# Reading a Nanobody Interface on an Acyl Carrier Protein

The surface that matters here is a patch of helices and a short loop on the target, an acyl carrier protein from Actinomycetes. Greasy side chains sit in the middle of the patch, with polar and acidic ones around them. Proteins of this family carry growing acyl chains between enzymes. The binder is a nanobody, a single antibody domain that reaches its target mainly through three loops, CDR1, CDR2 and CDR3.

Every structure and every outcome below was computed; none was measured in a laboratory.

Target sequence: MSTDTIEAVRGVVAQHAALERDPATLAPDDDLFDAGMTSHRSVNLMMALEEELDVEFPDSALTRETFTSLRSIATAVDQVRG

Starting binder sequence: QVQLVESGGGSVQAGGSLRLSCAASGNTSSVITMGWFRQAPGKEREGVAALILQAGRAYYADSVKGRFTVSLDNAKNTVYLQMNSLKPEDTALYYCAAAEGMYGNLTSNPEQYDYWGQGTQVTVSA

The predicted pose of the binder on its target:
């Protein structure tokens, strides 16, 4: 998993997730649900990530665990890319 | 609290089509996913199709891909299952289910669904 992927995810979160906290202040392992993530926001973020990063998440990746942090999202992105 | 009512089941010959409906009522704004499951006599309940409502994203069991289509009518809070090219193996009691969370593996994990309908029978004769 690359730092570039985490920063790409941070950018999408800043534009699309509507969190209560500025994503620039989030450490990679900070809990996004503490920062205002919800199931509905996770679905919106999923769609934005797929469009912006040109990936398609499998059903198995669409879990609360995946959307818990910038790092966990980036891990899922890298797993889909190969 | 969400209530689900299925309709549209019946008997058809192999190769035929049916459309099932699942009308949702109550606190439907909390629902993230709706799914269809089926259970034949003596078998475990199995997932058939699921829809993430907000994304319009559908998932299908391998056994029904290309034959079944799930869709949503937002105005009526109703999910449909269009079943084409029906086979005798599709004979089962079909259940609608709804989940308030996003838990993954939407067609293989019935424990993740919070609400269930009573079921509607589909019988496909040879």
């Amino acid at each position: 998993m690359s730092t570039d992927t985490i920063e790409a995810v941070r950018g999408v979160v800043a534009q699309h997730a509507a969190l209560e906290r500025d994503p620039a202040t989030l450490a990679p392992d900070d809990d996004l649900f503490d920062a205002g993530m919800t199931s509905h926001r996770s679905v919106n973020l999923m769609m934005a990530l797929e469009e912006e990063l040109d990936v398609e998440f499998p059903d198995s990746a669409l879990t609360r665990e995946t959307f818990t942090s910038l790092r966990s999202i980036a891990t899922a992105v890298d797993q889909v890319r190969g | 609290q969400v209530q689900l009512v299925e309709s549209g089941g019946g008997s058809v010959q192999a190769g035929g089509s049916l459309r099932l409906s699942c009308a949702a009522s109550g606190n439907t704004s909390s629902v993230i996913t709706m799914g269809w499951f089926r259970q034949a006599p003596g078998k475990e309940r199995e997932g058939v199709a699921a829809l993430i409502l907000q994304a319009g994203r559908a998932y299908y069991a391998d056994s029904v891909k290309g034959r079944f289509t799930v869709s949503l009518d937002n105005a009526k809070n109703t999910v449909y299952l269009q079943m084409n090219s029906l086979k005798p193996e599709d004979t089962a009691l079909y259940y609608c289910a709804a989940a308030e969370g996003m838990y993954g593996n939407l067609t293989s994990n019935p424990e993740q669904y919070d609400y269930w309908g009573q079921g509607t029978q589909v019988t496909v004769s040879a």

Numbering is sequential along each chain as shown.

In the starting model, each loop had its own share of the patch. In CDR1, the binder's I32 lay against the target's S39 and H40, and the backbone of S29 hydrogen-bonded to H40. In CDR2, I52 rested on V43 and A55 on M47, Q54 hydrogen-bonded with H40 and N44, R57 formed a salt bridge with E50, and Y59 lay against D59. In CDR3, M102 sat among S42, V43, L62 and F67, while G104, N105 and L106 made backbone hydrogen bonds to L62 and D59.

Each variant below is compared with the parent, meaning the best design so far. An edit enters the parent only when its variant is predicted to do better.

## Y to R at position 103, with T to A at position 107

Y to R at position 103 and T to A at position 107, both in CDR3, likely leave complex formation about unaffected, so the parent stayed as it was. Y103 had only grazed the target's L62 and T63. R103 made a backbone-to-backbone hydrogen bond with L62, and A107 gained a backbone hydrogen bond to D59, while L106 lost its packing against D59. These gains and losses may roughly cancel. The original side chains had little contact to lose in any case.

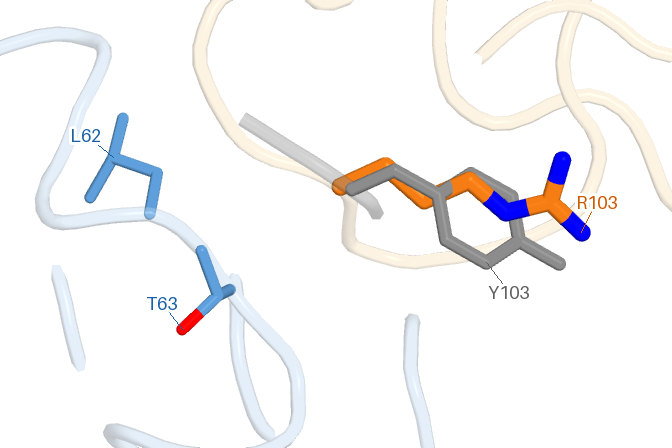
Close-up of Y to R at position 103, with the old side chain gray, the new one orange and the target's L62 and T63 blue. The close-ups each come from a single predicted structure, whose polar contacts are dashed; the text counts only contacts that most of the models share.

## M to E at position 102, with N to Q at position 105

Applied to the parent, M to E at position 102 and N to Q at position 105 are together predicted to disfavor binding by a wide margin, and neither was kept. M102 had filled a largely greasy site formed by the target's S42, V43, L62 and F67, and N105 had touched S60 and bonded to D59 through its backbone. The model could not place this variant reliably, so its new contacts cannot be read. A likely reason is the negative charge of E102, which suits a greasy site poorly, though the edit at 105 may have contributed.

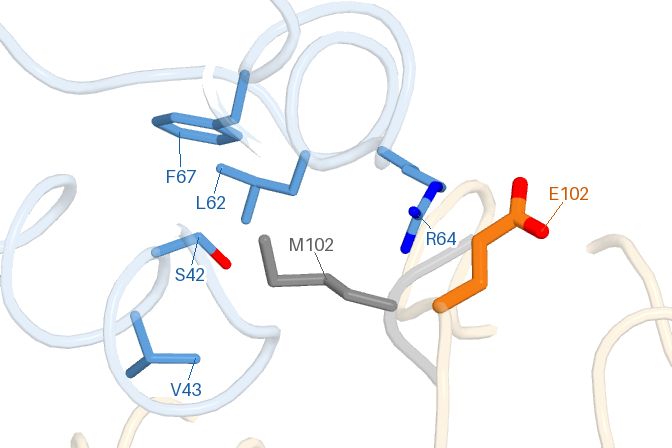
Close-up of M to E at position 102, with the target's S42, V43, L62, R64 and F67 drawn.

## M to L at position 102, with M to V at position 34

Provided M to L at position 102 and M to V at position 34 are present, the binder's hold on the target is predicted to tighten. Both edits were carried into the parent. L102 kept its backbone-to-backbone hydrogen bond with the target's R64 and rested on V43 and T63, a smaller set of neighbors than M102 had. N105 now paired backbone to backbone with D59, while L106 no longer lay against D59. Position 34, in CDR1, had no steady target contact before or after. L102 kept the site greasy, but the contacts do not explain the gain, nor do they show which edit produced it.

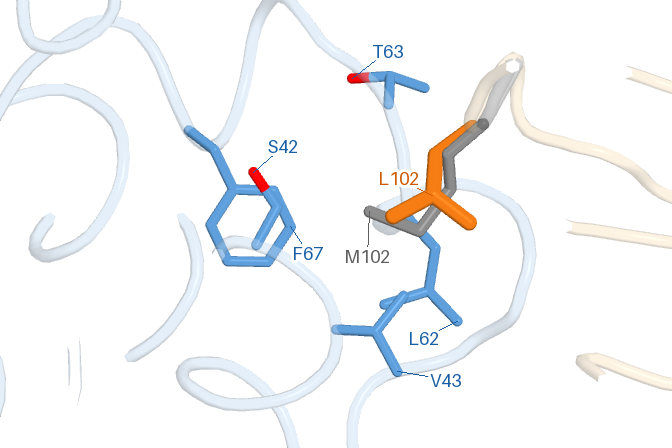
Close-up of M to L at position 102, with the target's S42, V43, L62, T63 and F67 drawn.

## S to F at position 29, with Q to K at position 112

Given S to F at position 29 in CDR1 and Q to K at position 112 in CDR3, the variant is expected to surpass the parent in binding the target. Both edits were carried forward. S29 had met the target's H40 only through a backbone hydrogen bond. F29 kept that bond and added its ring against H40. Position 112 made no steady target contact with either residue. The added aromatic contact is a plausible reason for the gain, but K112 was present too, and its share is unknown.

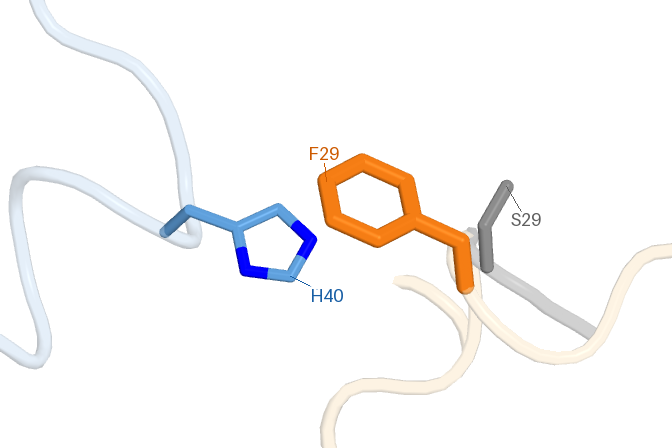
Close-up of S to F at position 29, with the target's H40 drawn.

## G to S at position 104

As long as G to S at position 104 in CDR3 is included, the binder is predicted to underperform the parent by a large margin, and G104 was retained. The backbone pairing between position 104 and the target's L62 survived. S104 also touched S60, while the neighboring N105 lost its own contact there. This was a single edit, so the predicted loss belongs to it. The contacts account for only part of the loss; glycine has no side chain, and even serine's small one may have been too bulky here.

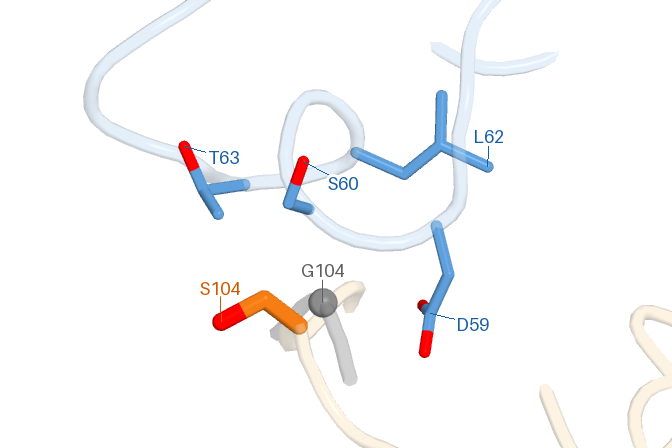
Close-up of G to S at position 104, with the target's D59, S60, L62 and T63 drawn.

## F to W at position 29, with N to I at position 105

F to W at position 29 and N to I at position 105 likely disfavor complex formation, and the parent was unchanged. W29 kept the backbone hydrogen bond to the target's H40 but lost the ring contact that F29 had made. I105 still bonded to D59 through its backbone and still touched S60. The lost contact at H40 is the clearest change and may explain the result. Even so, I105 placed a greasy side chain beside an acidic residue, and the two effects were not separated.

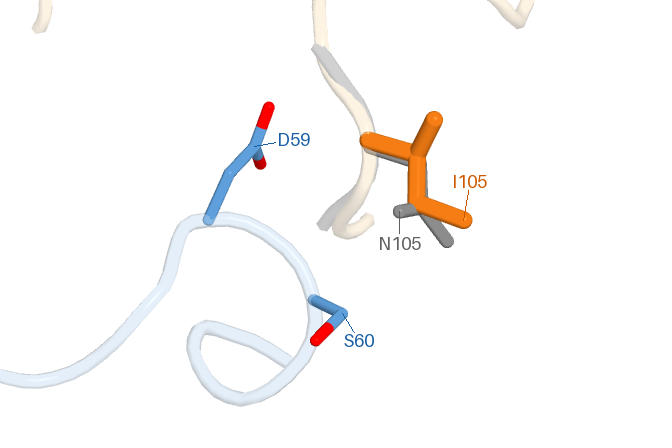
Close-up of N to I at position 105, with the target's D59 and S60 drawn.

## R to N at position 57, with Y to R at position 103

Applied to the parent, R to N at position 57 in CDR2 and Y to R at position 103 in CDR3 are predicted to disfavor binding strongly, and neither was kept. R57 had formed a salt bridge with the target's E50, while Y103 had made only slight contact with L62 and T63. The variant had no reliable modelled placement, so its contacts are unknown. Asparagine has no charge to offer E50, which is a likely reason. Y to R at position 103 had looked neutral earlier, but in an older parent and beside a different edit, so suspicion falls on position 57 without proof.

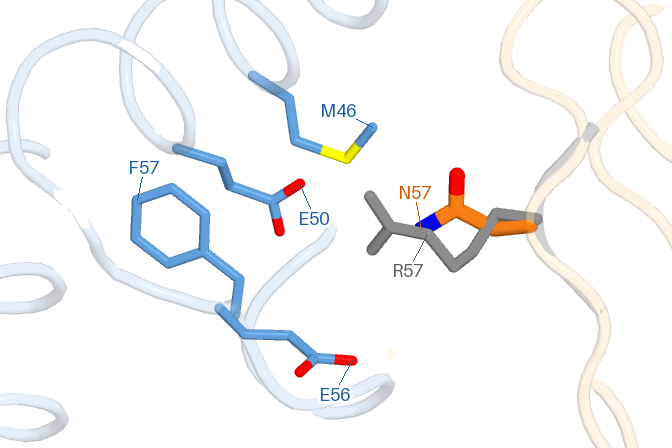
Close-up of R to N at position 57, with the variant laid onto the earlier design's pose and the target's M46, E50, E56 and F57 drawn.

## I to N at position 32, with E to T at position 100

Provided I to N at position 32 in CDR1 and E to T at position 100 in CDR3 are present, the binder's hold on the target is predicted to loosen greatly. The parent kept I32 and E100. I32 had lain against the target's S39 and H40; N32 made only a slight contact with V43. F29 lost both its ring contact and its backbone bond to H40, although L102 gained contact with F67. Position 100 grazed S39 before and after. Replacing a greasy side chain with a polar one probably weakened this corner, though E to T was not tested alone.

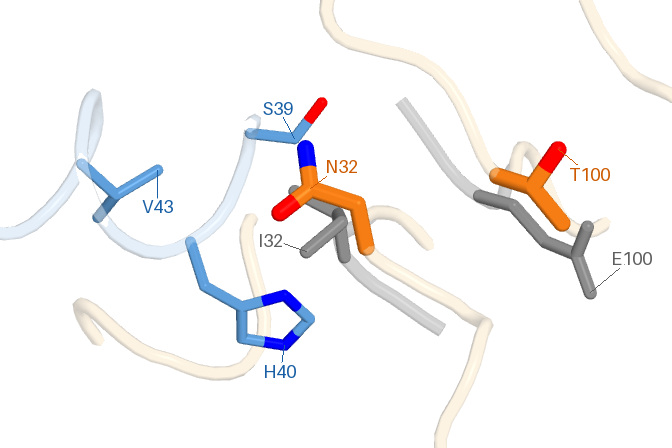
Close-up of I to N at position 32 and E to T at position 100, with the target's S39, H40 and V43 drawn.

## G to P at position 101, with L to M at position 102

Given G to P at position 101 and L to M at position 102, both in CDR3, the variant is expected to fall far short of the parent in binding the target. Neither edit was adopted. M102 recovered the wider set of neighbors seen at the start, S42, V43, L62 and F67, and kept its backbone pairing with the target's R64. P101, like G101, only grazed S39. The contacts therefore do not explain the predicted loss, and the pair leaves open which edit caused it. The lesson is that a longer list of contacts need not mean a better variant.

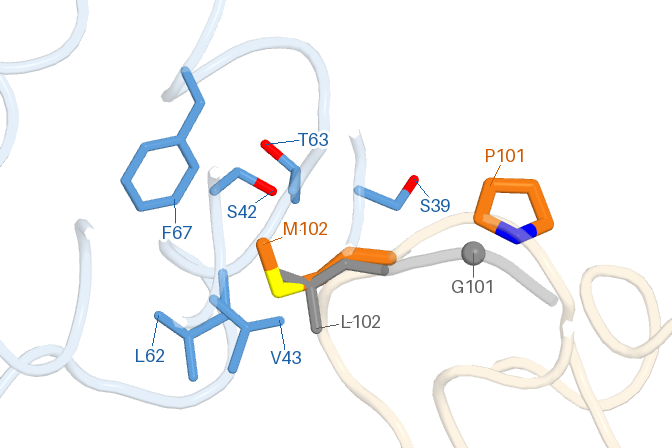
Close-up of L to M at position 102 and G to P at position 101, with the target's S39, S42, V43, L62, T63 and F67 drawn.

## Y to P at position 103

As long as Y to P at position 103 in CDR3 is included, the binder is predicted to outbind the parent, and P103 was carried forward. P103 touched the target's L62 and T63 as lightly as Y103 had. Around it, E100 gained a backbone hydrogen bond to S39 and L102 reached F67, while L102 lost its backbone pairing with R64 and L106 its backbone bond to D59. The edit stood alone, so the predicted gain is its own. The contacts show a trade, not a clear cause; at most, Y103's large ring was doing little, so losing it may have cost little.

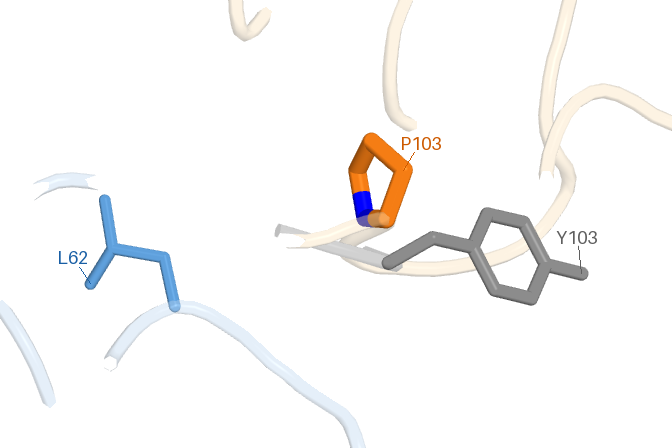
Close-up of Y to P at position 103, with the target's L62 drawn.

## N to D at position 105, with V to I at position 31

N to D at position 105 in CDR3 and V to I at position 31 in CDR1 likely leave complex formation about unaffected, and the parent stayed in place. D105 kept the backbone pairing with the target's D59 and the contact with S60, but brought a second negative charge close to D59. I31 grazed H40 just as V31 had. Like charges repel, yet any such cost appears to have been small or offset in this prediction.

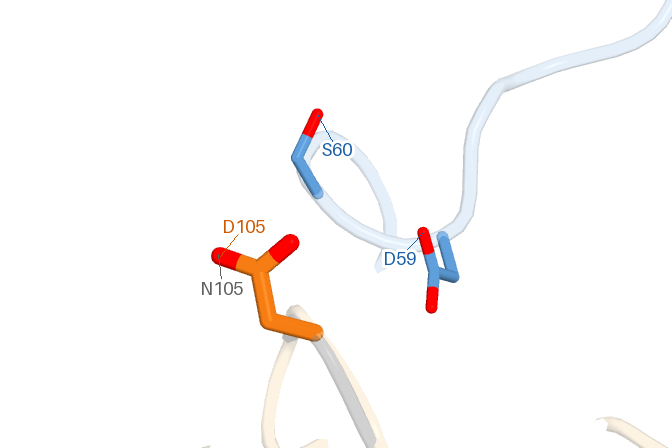
Close-up of N to D at position 105 in the variant that also has V to I at position 31, with the target's D59 and S60 drawn.

## N to D at position 105

Applied to the parent, N to D at position 105 alone is predicted to be about binding-neutral, and N105 was retained. The contacts matched those of the previous variant: backbone pairing with the target's D59, contact with S60, and two acidic side chains near each other. The preserved backbone pairing may be what makes the swap tolerable. This variant also isolates the edit, which suggests that V to I at position 31 had added little.

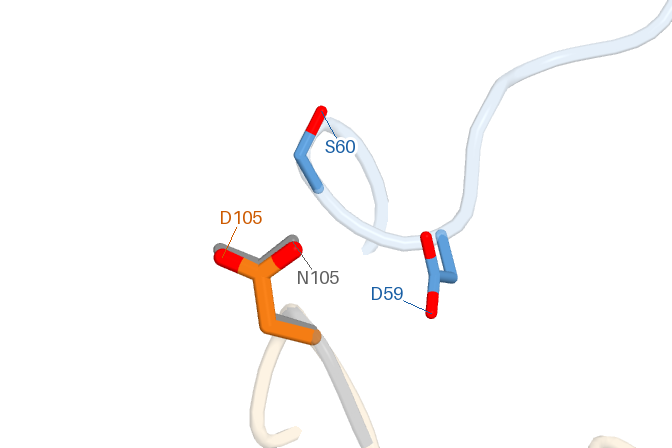
Close-up of N to D at position 105 as a single edit, with the target's D59 and S60 drawn.

## P to S at position 103, with N to Y at position 105

Provided P to S at position 103 and N to Y at position 105 are present, the binder's hold on the target is predicted to loosen, and the parent kept P103 and N105. S103 grazed the target's L62 and T63 as P103 had. Y105 still bonded to D59 through its backbone and touched S60. L106 gained a backbone bond to D59, but E100 lost its backbone bond to S39, the one that had appeared with P103. That loss may matter, though the larger Y105 could equally be responsible.

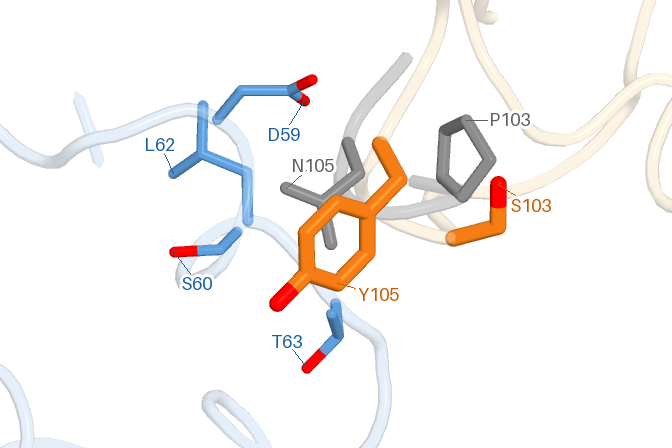
Close-up of N to Y at position 105 and P to S at position 103, with the target's D59, S60, L62 and T63 drawn.

## L to V at position 102

Given L to V at position 102, the variant is expected to fall far short of the parent in binding the target, and L102 was retained. L102 had rested on the target's V43, L62, T63 and F67; V102 kept only L62. L106 gained a backbone hydrogen bond to D59, which evidently did not make up for the loss. Valine is greasy but shorter than leucine, so it probably filled the site less well. As a single edit, this is clear evidence that size matters here as well as greasiness.

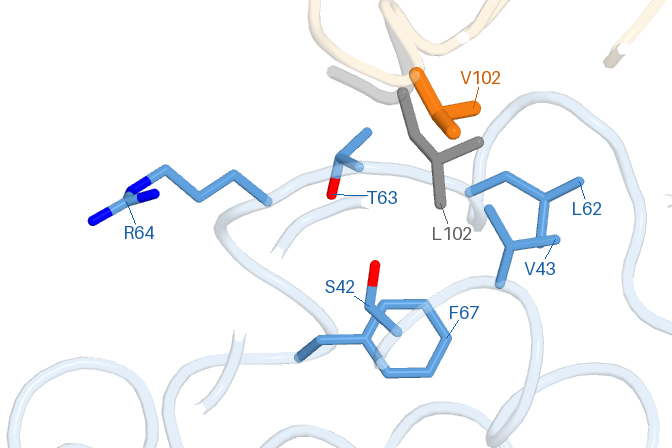
Close-up of L to V at position 102, with the target's S42, V43, L62, T63, R64 and F67 drawn.

## N to D at position 105, with T to V at position 33

As long as N to D at position 105 and T to V at position 33 in CDR1 are included, the binder is predicted to track the parent closely, and neither edit was adopted. D105 again paired with the backbone of the target's D59 and touched S60, with the two acidic side chains close together. Position 33 had no steady target contact with either residue. L106 gained a backbone bond to D59 without any visible benefit. The result agrees with the earlier N to D variants.

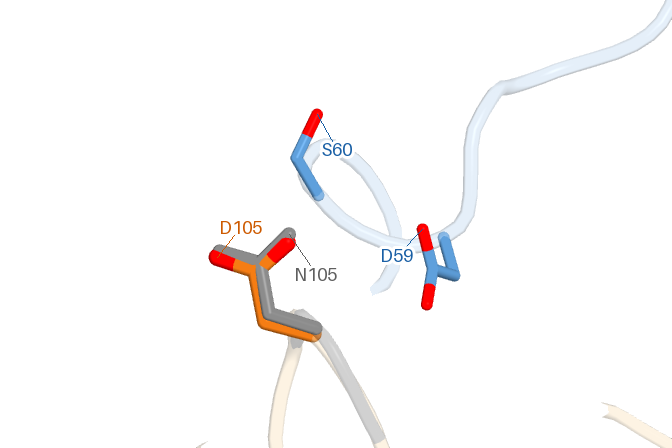
Close-up of N to D at position 105 in the variant that also has T to V at position 33, with the target's D59 and S60 drawn.

## L to P at position 53

L to P at position 53 in CDR2 likely leaves complex formation about unaffected, and L53 was retained. Neither residue made steady contact with the target, which fits a neutral result. L106 again gained a backbone hydrogen bond to the target's D59, and again the prediction did not improve.

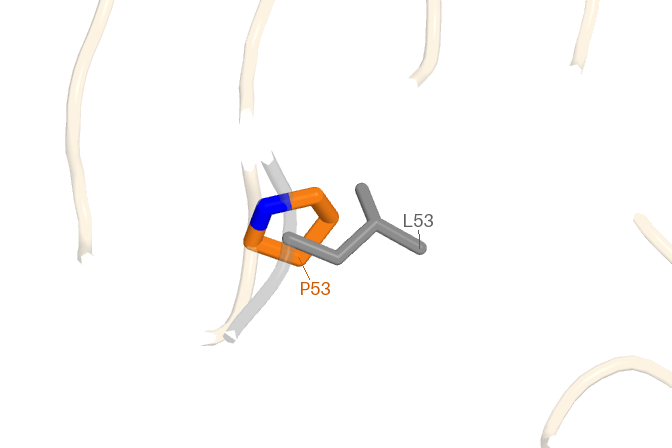
Close-up of L to P at position 53, where no target residue is close enough to be drawn.

## The best design

The best design was the parent that emerged from Y to P at position 103. It carried five edits relative to the start: S to F at 29, M to V at 34, M to L at 102, Y to P at 103 and Q to K at 112. It is predicted to bind far better than the starting design, and its modelled interface is confident.

Final binder sequence: QVQLVESGGGSVQAGGSLRLSCAASGNTFSVITVGWFRQAPGKEREGVAALILQAGRAYYADSVKGRFTVSLDNAKNTVYLQMNSLKPEDTALYYCAAAEGLPGNLTSNPEKYDYWGQGTQVTVSA

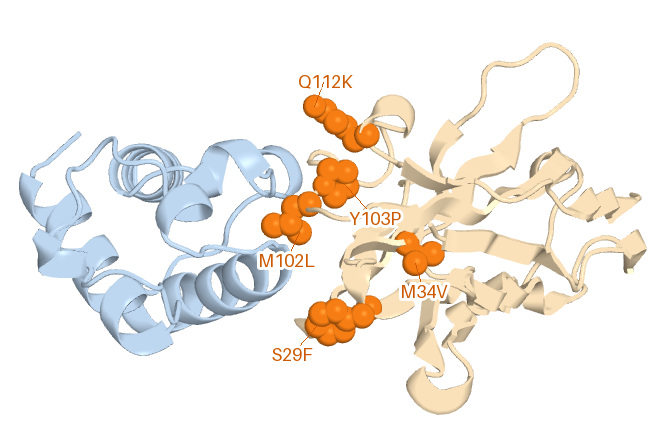
The whole final complex, with the target pale blue, the binder pale orange and the side chains that differ from the start shown as orange spheres.

## What this target wants from a binder

The predictions favor a greasy side chain of the right size at position 102, facing the target's V43, L62, T63 and F67. Leucine did best. Valine alone was much worse, and glutamate and a return to methionine both failed badly, each alongside another edit.

Near the target's S39 and H40, they favor greasy I32 and aromatic F29. The support is good but not clean, since every edit at these two positions came with a partner. In CDR2, they favor keeping R57 opposite the acidic E50, again on the evidence of a paired edit. I52, Q54, A55 and Y59 held their contacts in the final model but were never varied, so their importance is inferred from the structure alone.

In CDR3, they favor glycine at 104, where serine alone was costly, and proline at 103, which helped alone. Position 105 accepted N or D, while Q, I and Y appeared only in variants that did worse, always with another edit.

What to avoid, then, is charge or lost bulk at 102, a polar residue at 32, a side chain at 104 and the loss of positive charge at 57. Contact counting also deserves caution: the backbone bond from L106 to D59 came and went without tracking the predicted outcome.